Interviewer: The target is the flagellar assembly protein FliH/type III secretion system HrpE domain-containing protein from Rhizobium.

Target sequence: MTAAPTSTIIRSEDMGLVQSASDLLAAASRRNADLEYVISAAMREAQERGYAQGRTQALREMELRLKETMARAERELFDFEDRIVKIVIQGLEKILGDMPENERVRRVVHAAIEQSTAATGFKLRVSPDEFDFVVGALRNLESRLTVVADAYVGRNELLLEVDGTRQQIGLADQLANLLEAIRRG

Starting minibinder: MEATKDEIVDELAREIDEPMRRFLDRFNFDDDDDNPVAASIVQKLMSRLERRVLRLVRLFLKRLGFR

Predicted complex (target, then binder):
């Protein structure tokens, strides 16, 4: 159902802009609906207090101040969400970057294969300089996987090929995909 | 010893703890009765964001094979 669909393999940031804009609009709508609900409850409470106190003008002033505070909060929350997401992604980079490189290779390859819906064999293309290291790291990991030395693949790149489609599956690439998933949802 | 999903998520939650506190403080809510309502709204939205982000991180770590 939500397995890593090969049709959604990230091609470029430009091609993802339409999807990201739609995701941002959907998130803004949910935030607006949440705000409207809580603001309505707050307005009822303020009206009850103002009636008990007999000050109609205070209710109008409180309403205006609340609306302006919420408009400011909405603008700042939008930027704050992006900052929180970046802090989390950067923290993940640090924590996961400290693991041994052979363990990191196993984990990122395992994650990429688990996300694929393909039933055909997988080819992992790596730099010739890293071929022996990667083969050793992936010993017995997946019988459907073949490691291929490719002179056009750079160091620290992991290029997974399935059904003629190639994608970067390194830790940095998978963290970028997580960032986009958080932004969409 | 290998870090678990819970240990990693807890570390990340701690890293965002102060930025979230500072964000709430920036609204400098007055002693006016309406400001506690605005603070409550902002707090709830921040908590929802945190839960969503950390849930997606936990799923990511599961795919990477963390226990």
């Amino acid at each position: 159902m939500t397995a890593a669909p090969t049709s959604t393999i990230i091609r470029s940031e430009d091609m993802g802009l339409v999807q990201s804009a739609s995701d941002l609009l959907a998130a803004a709508s949910r935030r607006n609906a949440d705000l409207e609900y809580v603001i309505s409850a707050a307005m009822r409470e303020a009206q009850e207090r103002g009636y008990a106190q007999g000050r109609t003008q205070a209710l109008r002033e409180m309403e205006l101040r609340l609306k302006e505070t919420m408009a400011r909060a909405e603008r700042e929350l939008f930027d704050f969400e992006d900052r929180i997401v970046k802090i989390v992604i950067q923290g993940l980079e640090k924590i996961l970057g400290d693991m041994p490189e052979n363990e990191r290779v196993r984990r990122v390859v395992h994650a990429a294969i688990e996300q694929s819906t393909a039933a055909t064999g997988f080819k992992l293309r790596v730099s010739p300089d890293e071929f022996d290291f990667v083969v050793g790291a992936l010993r017995n990991l997946e019988s459907r996987l073949t490691v291929v030395a490719d002179a056009y693949v750079g160091r620290n790149e992991l290029l997974l090929e399935v059904d003629g489609t190639r994608q970067q599956i390194g830790l940095a690439d998978q963290l970028a995909n997580l960032l986009e998933a958080i932004r969409r949802g | 010893m290998e870090a678990t999903k819970d240990e990693i998520v807890d570390e990340l939650a701690r890293e965002i703890d102060e930025p979230m506190r500072r964000f709430l403080d920036r609204f400098n809510f007055d002693d006016d009765d309406d400001n506690p309502v605005a603070a409550s709204i902002v707090q709830k939205l921040m908590s929802r964001l945190e839960r969503r982000v950390l849930r997606l991180v936990r799923l990511f770590l599961k795919r990477l094979g963390f226990r």

Designer: All structures and outcomes here are computed predictions, unconfirmed by experiment.

Interviewer: The first mutant changes the binder's Leu12 to Tyr, Ile16 to Leu, Asp33 to Ser and Asp34 to Glu. Leu12 rests against target Val88, Gly91, Leu92 and Ile95, and Ile16 against target Ile84 and Ile87. What happens?

Designer: It is expected to be a weaker binder, so the starting design remains the incumbent. Leu16 keeps its partners. Tyr12 hydrogen-bonds to the target backbone but loses Gly91 and Ile95, and its hydroxyl may sit awkwardly in this greasy patch.

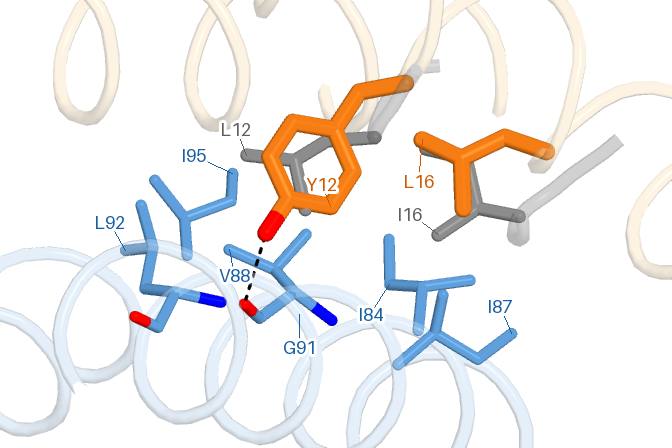
Leu12 to Tyr and Ile16 to Leu beside target Ile84, Ile87, Val88 and Leu92, with old side chains gray, new ones orange and target residues blue. These views use one predicted model apiece and draw its polar contacts as dashes; the text counts only contacts that most of the models share.

Interviewer: How about Asp32 to Gln, Leu49 to Ile, Leu64 to Phe and Gly65 to Ser? Leu49 touches target Glu81 and Ile84, Leu64 touches target Arg107 and Val108, and the backbones of binder residues 64 and 65 hydrogen-bond to that arginine.

Designer: The calculation strongly disfavors it. Both backbone bonds survive and Phe64 reaches target Leu96, Ala111 and Gln174, but the binder shifts, pulling its Leu12 off target Leu92 and Ile95. The rigid ring may fit only at a cost elsewhere.

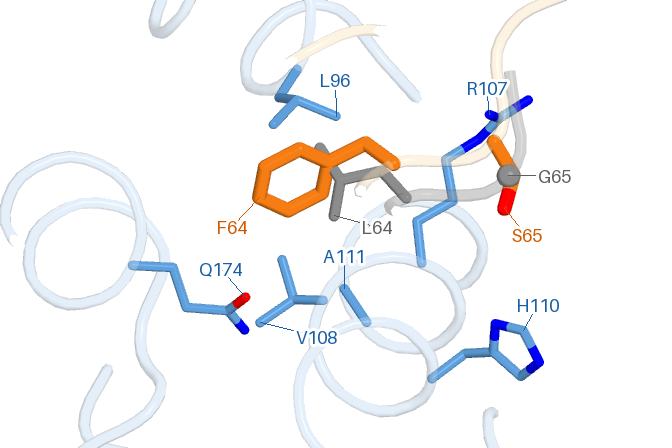
Leu64 to Phe and Gly65 to Ser near target Leu96, Arg107 and Val108.

Interviewer: Take Glu15 to Ala, Asp34 to Lys and Phe60 to Arg. The first two only graze the target, while Phe60, in the binder's second helix, lies against target Gln174, Leu175 and Leu178.

Designer: The predicted effect is neutral, and the incumbent stays. Arg60 hydrogen-bonds to target Gln174 and still touches Leu178, so its long carbon stem and polar tip may make up for the ring.

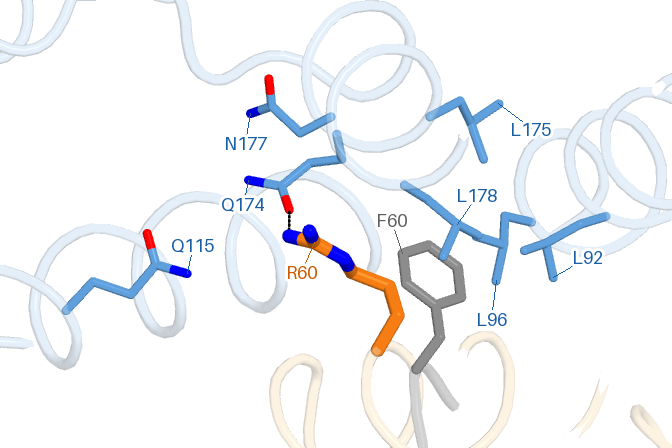
Phe60 to Arg near target Gln174, Leu175 and Leu178.

Interviewer: What of Leu12 to Asn, Asp33 to Asn, Leu49 to Glu and Phe60 to Tyr? All but the loop residue Asp33 meet hydrophobic parts of the target.

Designer: The predicted effect is strongly negative, and the binder has no reliable placement. Polar groups at several oily contacts probably cost too much to bury, though no single change can be blamed.

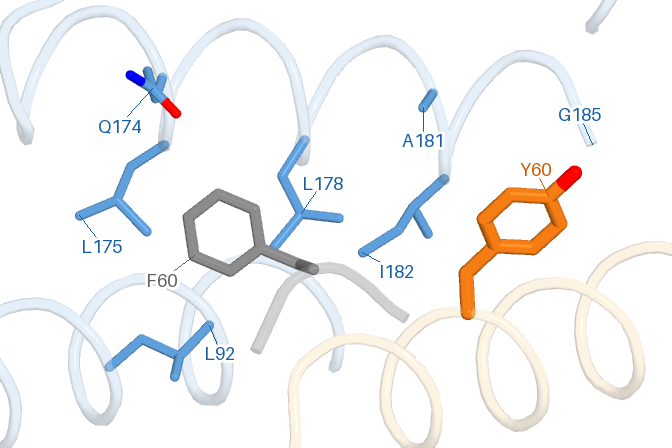
Phe60 to Tyr, laid onto the incumbent's pose, near target Gln174, Leu175 and Leu178.

Interviewer: And Ile16 to Val, Met46 to Ile and Arg63 to Leu? Ile16 covers target Ile84 and Ile87, and Met46 meets target Phe80. Arg63 touches target Gln115 and makes a backbone hydrogen bond with target His110.

Designer: This is expected to be a much weaker binder. It docks differently, with Leu63 against target Leu171 and Gln174, Val16 hardly in contact and Ile46 disengaged. Shorter side chains may fail to reach the surfaces that hold the original arrangement.

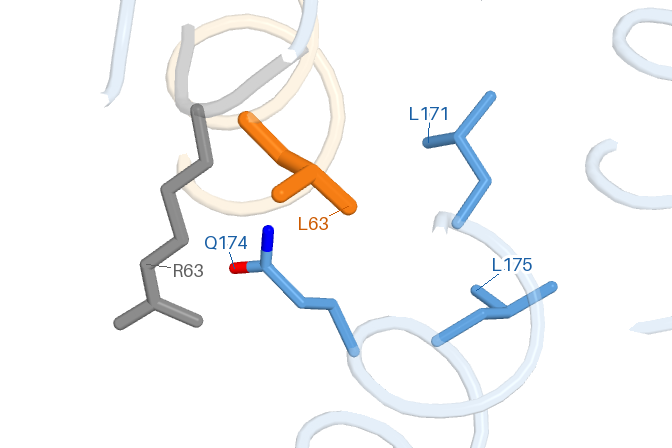
Arg63 to Leu, with the old binder laid onto the new pose, near target Leu171 and Gln174.

Interviewer: Suppose we combine Asp34 to Asn, Val37 to Ala, Ala38 to Val and Leu64 to Phe. Val37 touches target Ala42, Asp34 and Ala38 make only glancing contact, and Leu64 sits at target Arg107 and Val108.

Designer: It is disfavored by the calculation. Val38 gains target Thr69 and Ala37 loses contact. With Phe64 the binder again shifts, and its Ile16 leaves target Ile84 and Ile87, adding to the suspicion that a ring at 64 disturbs the first helix.

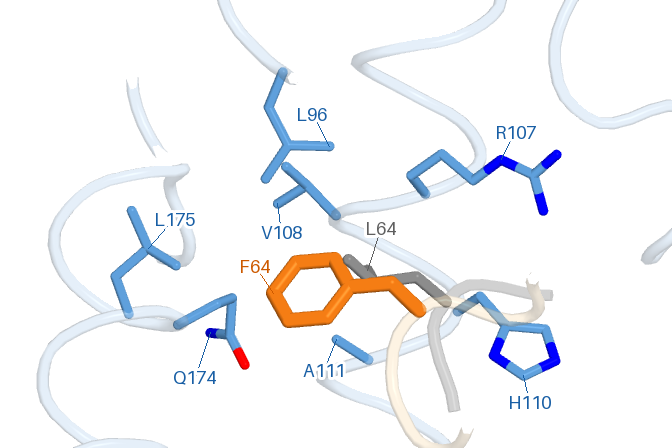
Leu64 to Phe near target Leu96, Arg107, Ala111 and Gln174.

Interviewer: Consider Ile8 to Thr, Ala38 to Met and Phe60 to Tyr. Ile8 leans on target Ile95, Ala38 skims target Thr69 and Met70, and Phe60 contacts target Gln174, Leu175 and Leu178.

Designer: The predicted effect is negative. Thr8 keeps its partner, Met38 makes firmer contact and Tyr60 hydrogen-bonds to target Gln174. However, binder Leu12 loses target Val88 and Gly91, which may outweigh those gains.

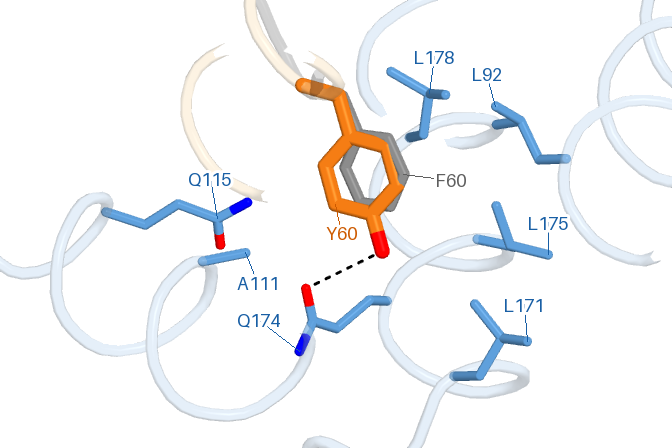
Phe60 to Tyr near target Leu92, Gln174 and Leu178.

Interviewer: What about Glu2 to Asp, Met20 to Gln, Asp32 to Asn and Phe66 to Gln? Glu2 forms a salt bridge with target Arg107, Met20 touches target Phe80, and Phe66, in the binder's tail, covers target Leu96 and Arg107.

Designer: A weaker binder is expected. Gln20 still meets target Phe80, but the shorter Asp2 loses the salt bridge and Gln66 only brushes the target. Weakened grip at both ends of the chain is a plausible cause.

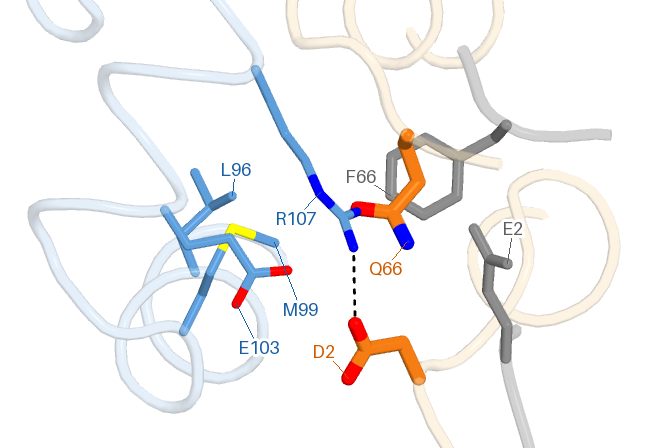
Phe66 to Gln and Glu2 to Asp near target Leu96, Met99 and Arg107.

Interviewer: Another mutant has Glu11 to Val, Glu15 to Asn, Phe27 to Gln and Phe66 to Glu. Glu11 touches target Ile95, Glu15 grazes target Ile87, Phe27 lies on target Arg72 and Ala73, and Phe66 on target Leu96 and Arg107.

Designer: It is heavily disfavored by the calculation, with no dependable pose to inspect. Replacing both aromatic rings with polar groups probably removes packing at widely separated sites.

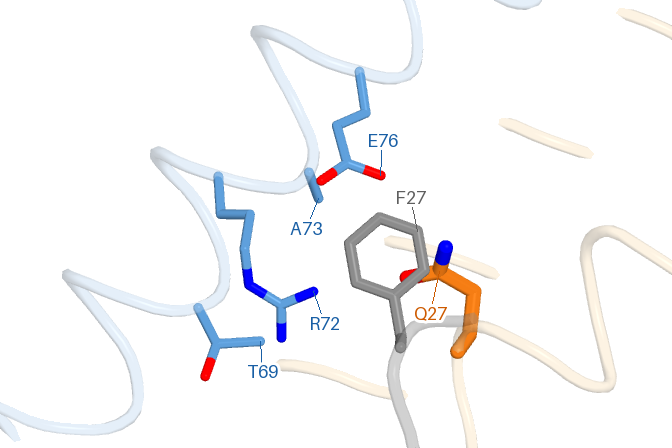
Phe27 to Gln, laid onto the incumbent's pose, near target Arg72 and Ala73.

Interviewer: How do Ile16 to Met, Asp33 to Asn and Leu56 to Ala fare? Ile16 contacts target Ile84 and Ile87, Asp33 has no steady partner, and Leu56 contacts target Ile182.

Designer: The calculation has no real preference, so the incumbent stands. Met16 reaches target Ile84 and Val88, and even the small Ala56 still touches target Ile182. Both sites stay hydrophobic and in contact, which may be enough.

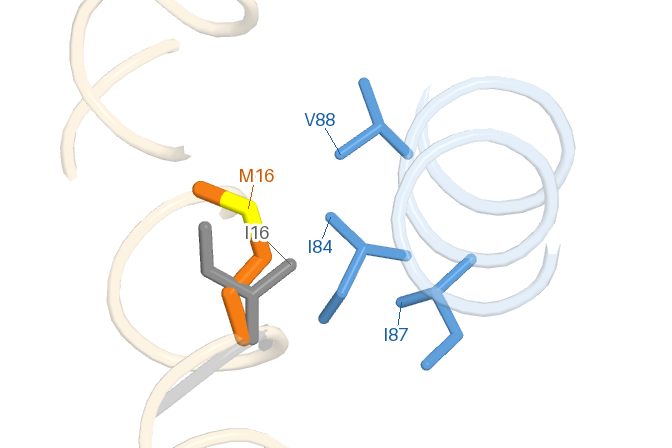
Ile16 to Met near target Ile84, Ile87 and Val88.

Interviewer: Now Asp34 to Lys, Val37 to Gly and Leu45 to Glu. Asp34 skims the target, Val37 touches target Ala42, and Leu45 sits against target Leu35 and Leu77.

Designer: Predicted binding is about the same, and nothing is carried forward. Gly37 and Glu45 give up the old packing, but the binder shifts so that its Phe29 meets target Thr69 and its Asn35 meets target Leu66. Those contacts may compensate.

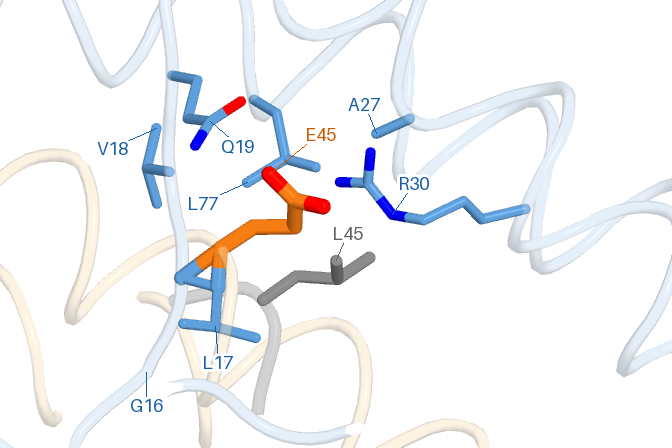
Leu45 to Glu with target Gln19 and Leu77.

Interviewer: What follows from Arg22 to Trp, Leu45 to Tyr and Leu61 to Trp? Arg22 sits near the like-charged target Arg83, Leu45 touches target Leu35 and Leu77, and Leu61 grazes target Leu92 and Leu96.

Designer: The predicted effect is large and negative. Trp22 makes little contact, and Tyr45 hydrogen-bonds to target Glu81. Trp61 settles on target Leu92, Ile95 and Leu96, while binder Glu11 and Leu12 lose Ile95, so its bulk may crowd out the first helix.

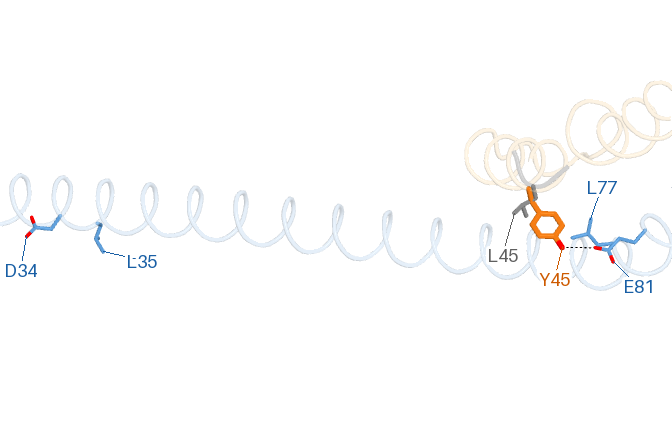
Leu45 to Tyr near target Leu35, Leu77 and Glu81.

Interviewer: And Glu2 to Leu, Arg26 to Tyr and Arg52 to Met? Glu2 and Arg26 form salt bridges with target Arg107 and Glu76 respectively, and Arg52 hydrogen-bonds to the backbone of target Ile182.

Designer: That mutant is expected to be a weaker binder. Leu2 is barely in contact, Tyr26 rests on target Glu76, and Met52 on target Leu24 and Ile182. This packing apparently fails to repay the lost polar bonds.

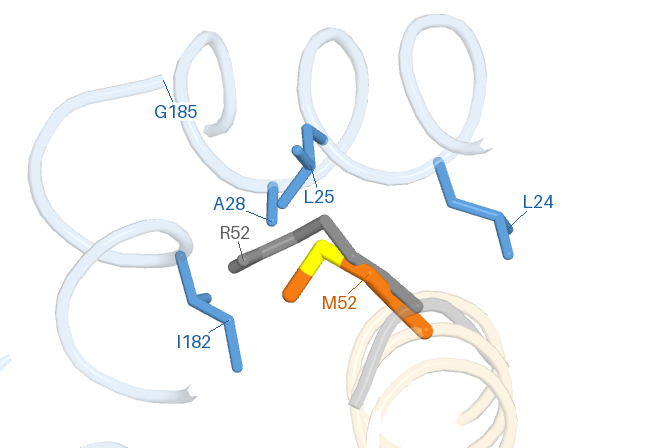
Arg52 to Met near target Leu24, Ile182 and Gly185.

Interviewer: Take Leu12 to Phe, Pro19 to Ala, Glu50 to Ile and Leu64 to Met. Leu12 lies along target Val88 to Ile95, Pro19 touches target Ile87, Glu50 has no steady partner, and Leu64 meets target Arg107 and Val108.

Designer: The calculation favors it, and it becomes the incumbent. The pose shifts, with Phe12 covering target Ile87, Val88, Gly91 and Leu92, and Ile50 gaining target Phe80. Flexible Met64 keeps its contacts and adds target Ala111 and Gln174. Ala19 hardly touches the target but may steady the helix better than proline. Broader hydrophobic packing likely helps, though the credit can't be divided.

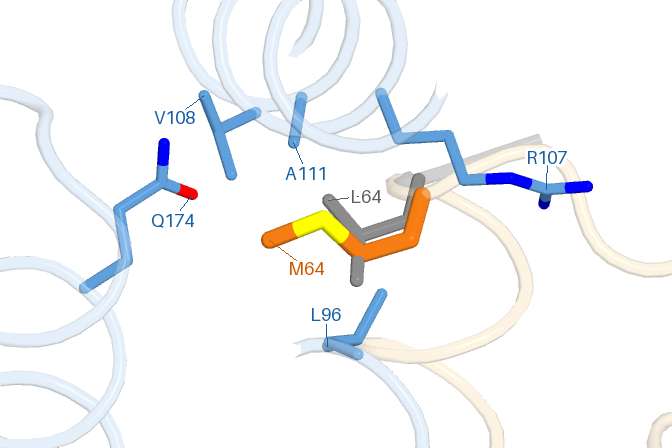
Leu64 to Met near target Arg107, Val108, Ala111 and Gln174.

Interviewer: On that design, what about Phe23 to Ala, Phe60 to Lys, Arg63 to Leu and Phe66 to Leu? Phe23 touches target Asp79 and Phe80, and Arg63 meets target His110, Ala111 and Gln115. Phe60 and Phe66 cover a patch that includes target Leu92, Ile95, Leu96 and Leu178.

Designer: A far weaker binder is expected. Ala23 and Leu63 scarcely make contact, Lys60 holds only target Gln174 and Leu178, and Leu66 only target Met99. Arginine at 60 is tolerated in an earlier mutant, so the combined loss of packing is a likelier explanation than positive charge alone.

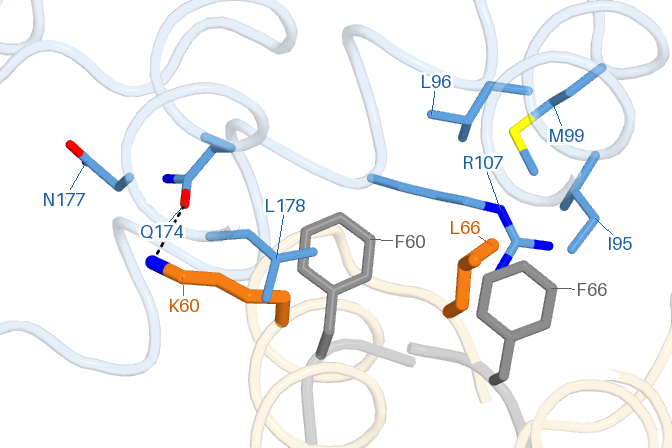
Phe60 to Lys and Phe66 to Leu near target Leu96, Met99, Gln174 and Leu178.

Interviewer: What of Phe12 to Tyr, Asp30 to Leu, Val57 to Phe and Phe60 to Glu? Phe12 and Val57 share target Val88, Asp30 has no steady partner, and Phe60 sits among the target's leucines.

Designer: The calculation disfavors it sharply and finds no trustworthy pose. A carboxylate among leucines, a hydroxyl at 12 and extra bulk at 57 could each contribute.

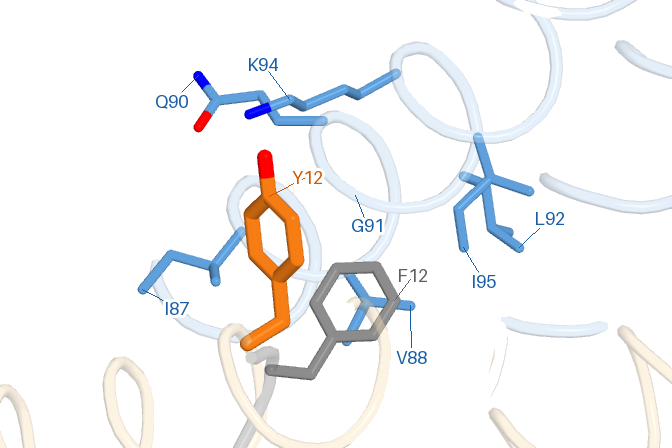
Phe12 to Tyr, near target Ile87, Val88, Gly91 and Leu92.

Interviewer: And Met20 to Gln, Phe23 to Ser and Asp30 to Ala? Met20 touches target Phe80, Phe23 touches target Asp79 and Phe80, and Asp30 has no lasting contact.

Designer: The predicted effect is positive, and this mutant takes over as incumbent. Gln20 keeps target Phe80, Ser23 hydrogen-bonds to target Glu76, and Ala30 brushes target Arg72. A small hydrogen-bond donor may suit this acidic stretch better than a ring, though no mutant isolates that change.

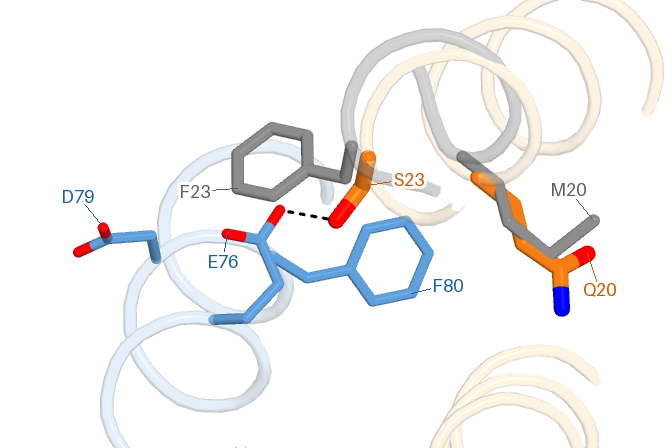
Phe23 to Ser and Met20 to Gln near target Glu76, Asp79 and Phe80.

Interviewer: Which design comes out best overall?

Designer: That one, which has a confidently modelled interface and is expected to be a stronger binder than the start. It carries forward Phe12, Ala19, Ile50 and Met64, plus Gln20, Ser23 and Ala30.

Final sequence: MEATKDEIVDEFAREIDEAQRRSLDRFNFADDDDNPVAASIVQKLMSRLIRRVLRLVRLFLKRMGFR

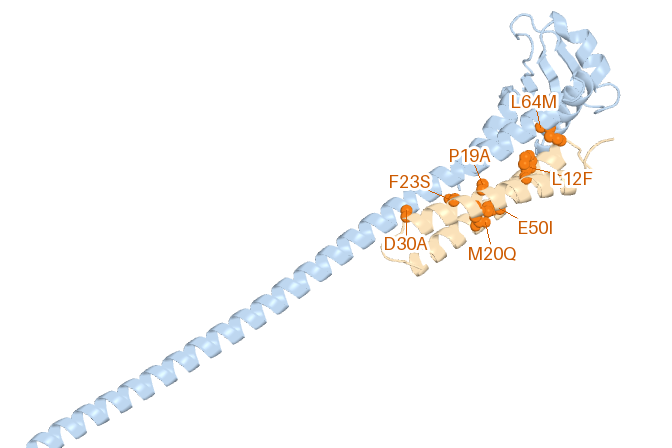
The final complex, with the target pale blue, the binder pale orange and side chains that differ from the start as orange spheres.

Interviewer: What does this target want from a binder?

Designer: The predictions favor hydrophobic side chains along the target helix from Leu77 to Leu96, supplied by binder Phe12, Ile16, Met46, Leu49 and Ile50. They also favor keeping Phe60 against target Leu175 and Leu178, flexible Met64 by target Val108, and Phe66 over target Leu96 and Met99.

Around that core, they favor polar partners: binder Glu2 for target Arg107, Ser23 and Arg26 for target Glu76, Arg52 for the backbone of target Ile182, and Arg63 for target Gln115.

Disfavored mutants tend to carry polar groups at binder positions 12 or 66, rings at 57, 61 or 64, or leucine at 63. Since changes always come in groups, these are tendencies, but the predictions repeatedly disfavor gaining contact at one site by loosening the first helix.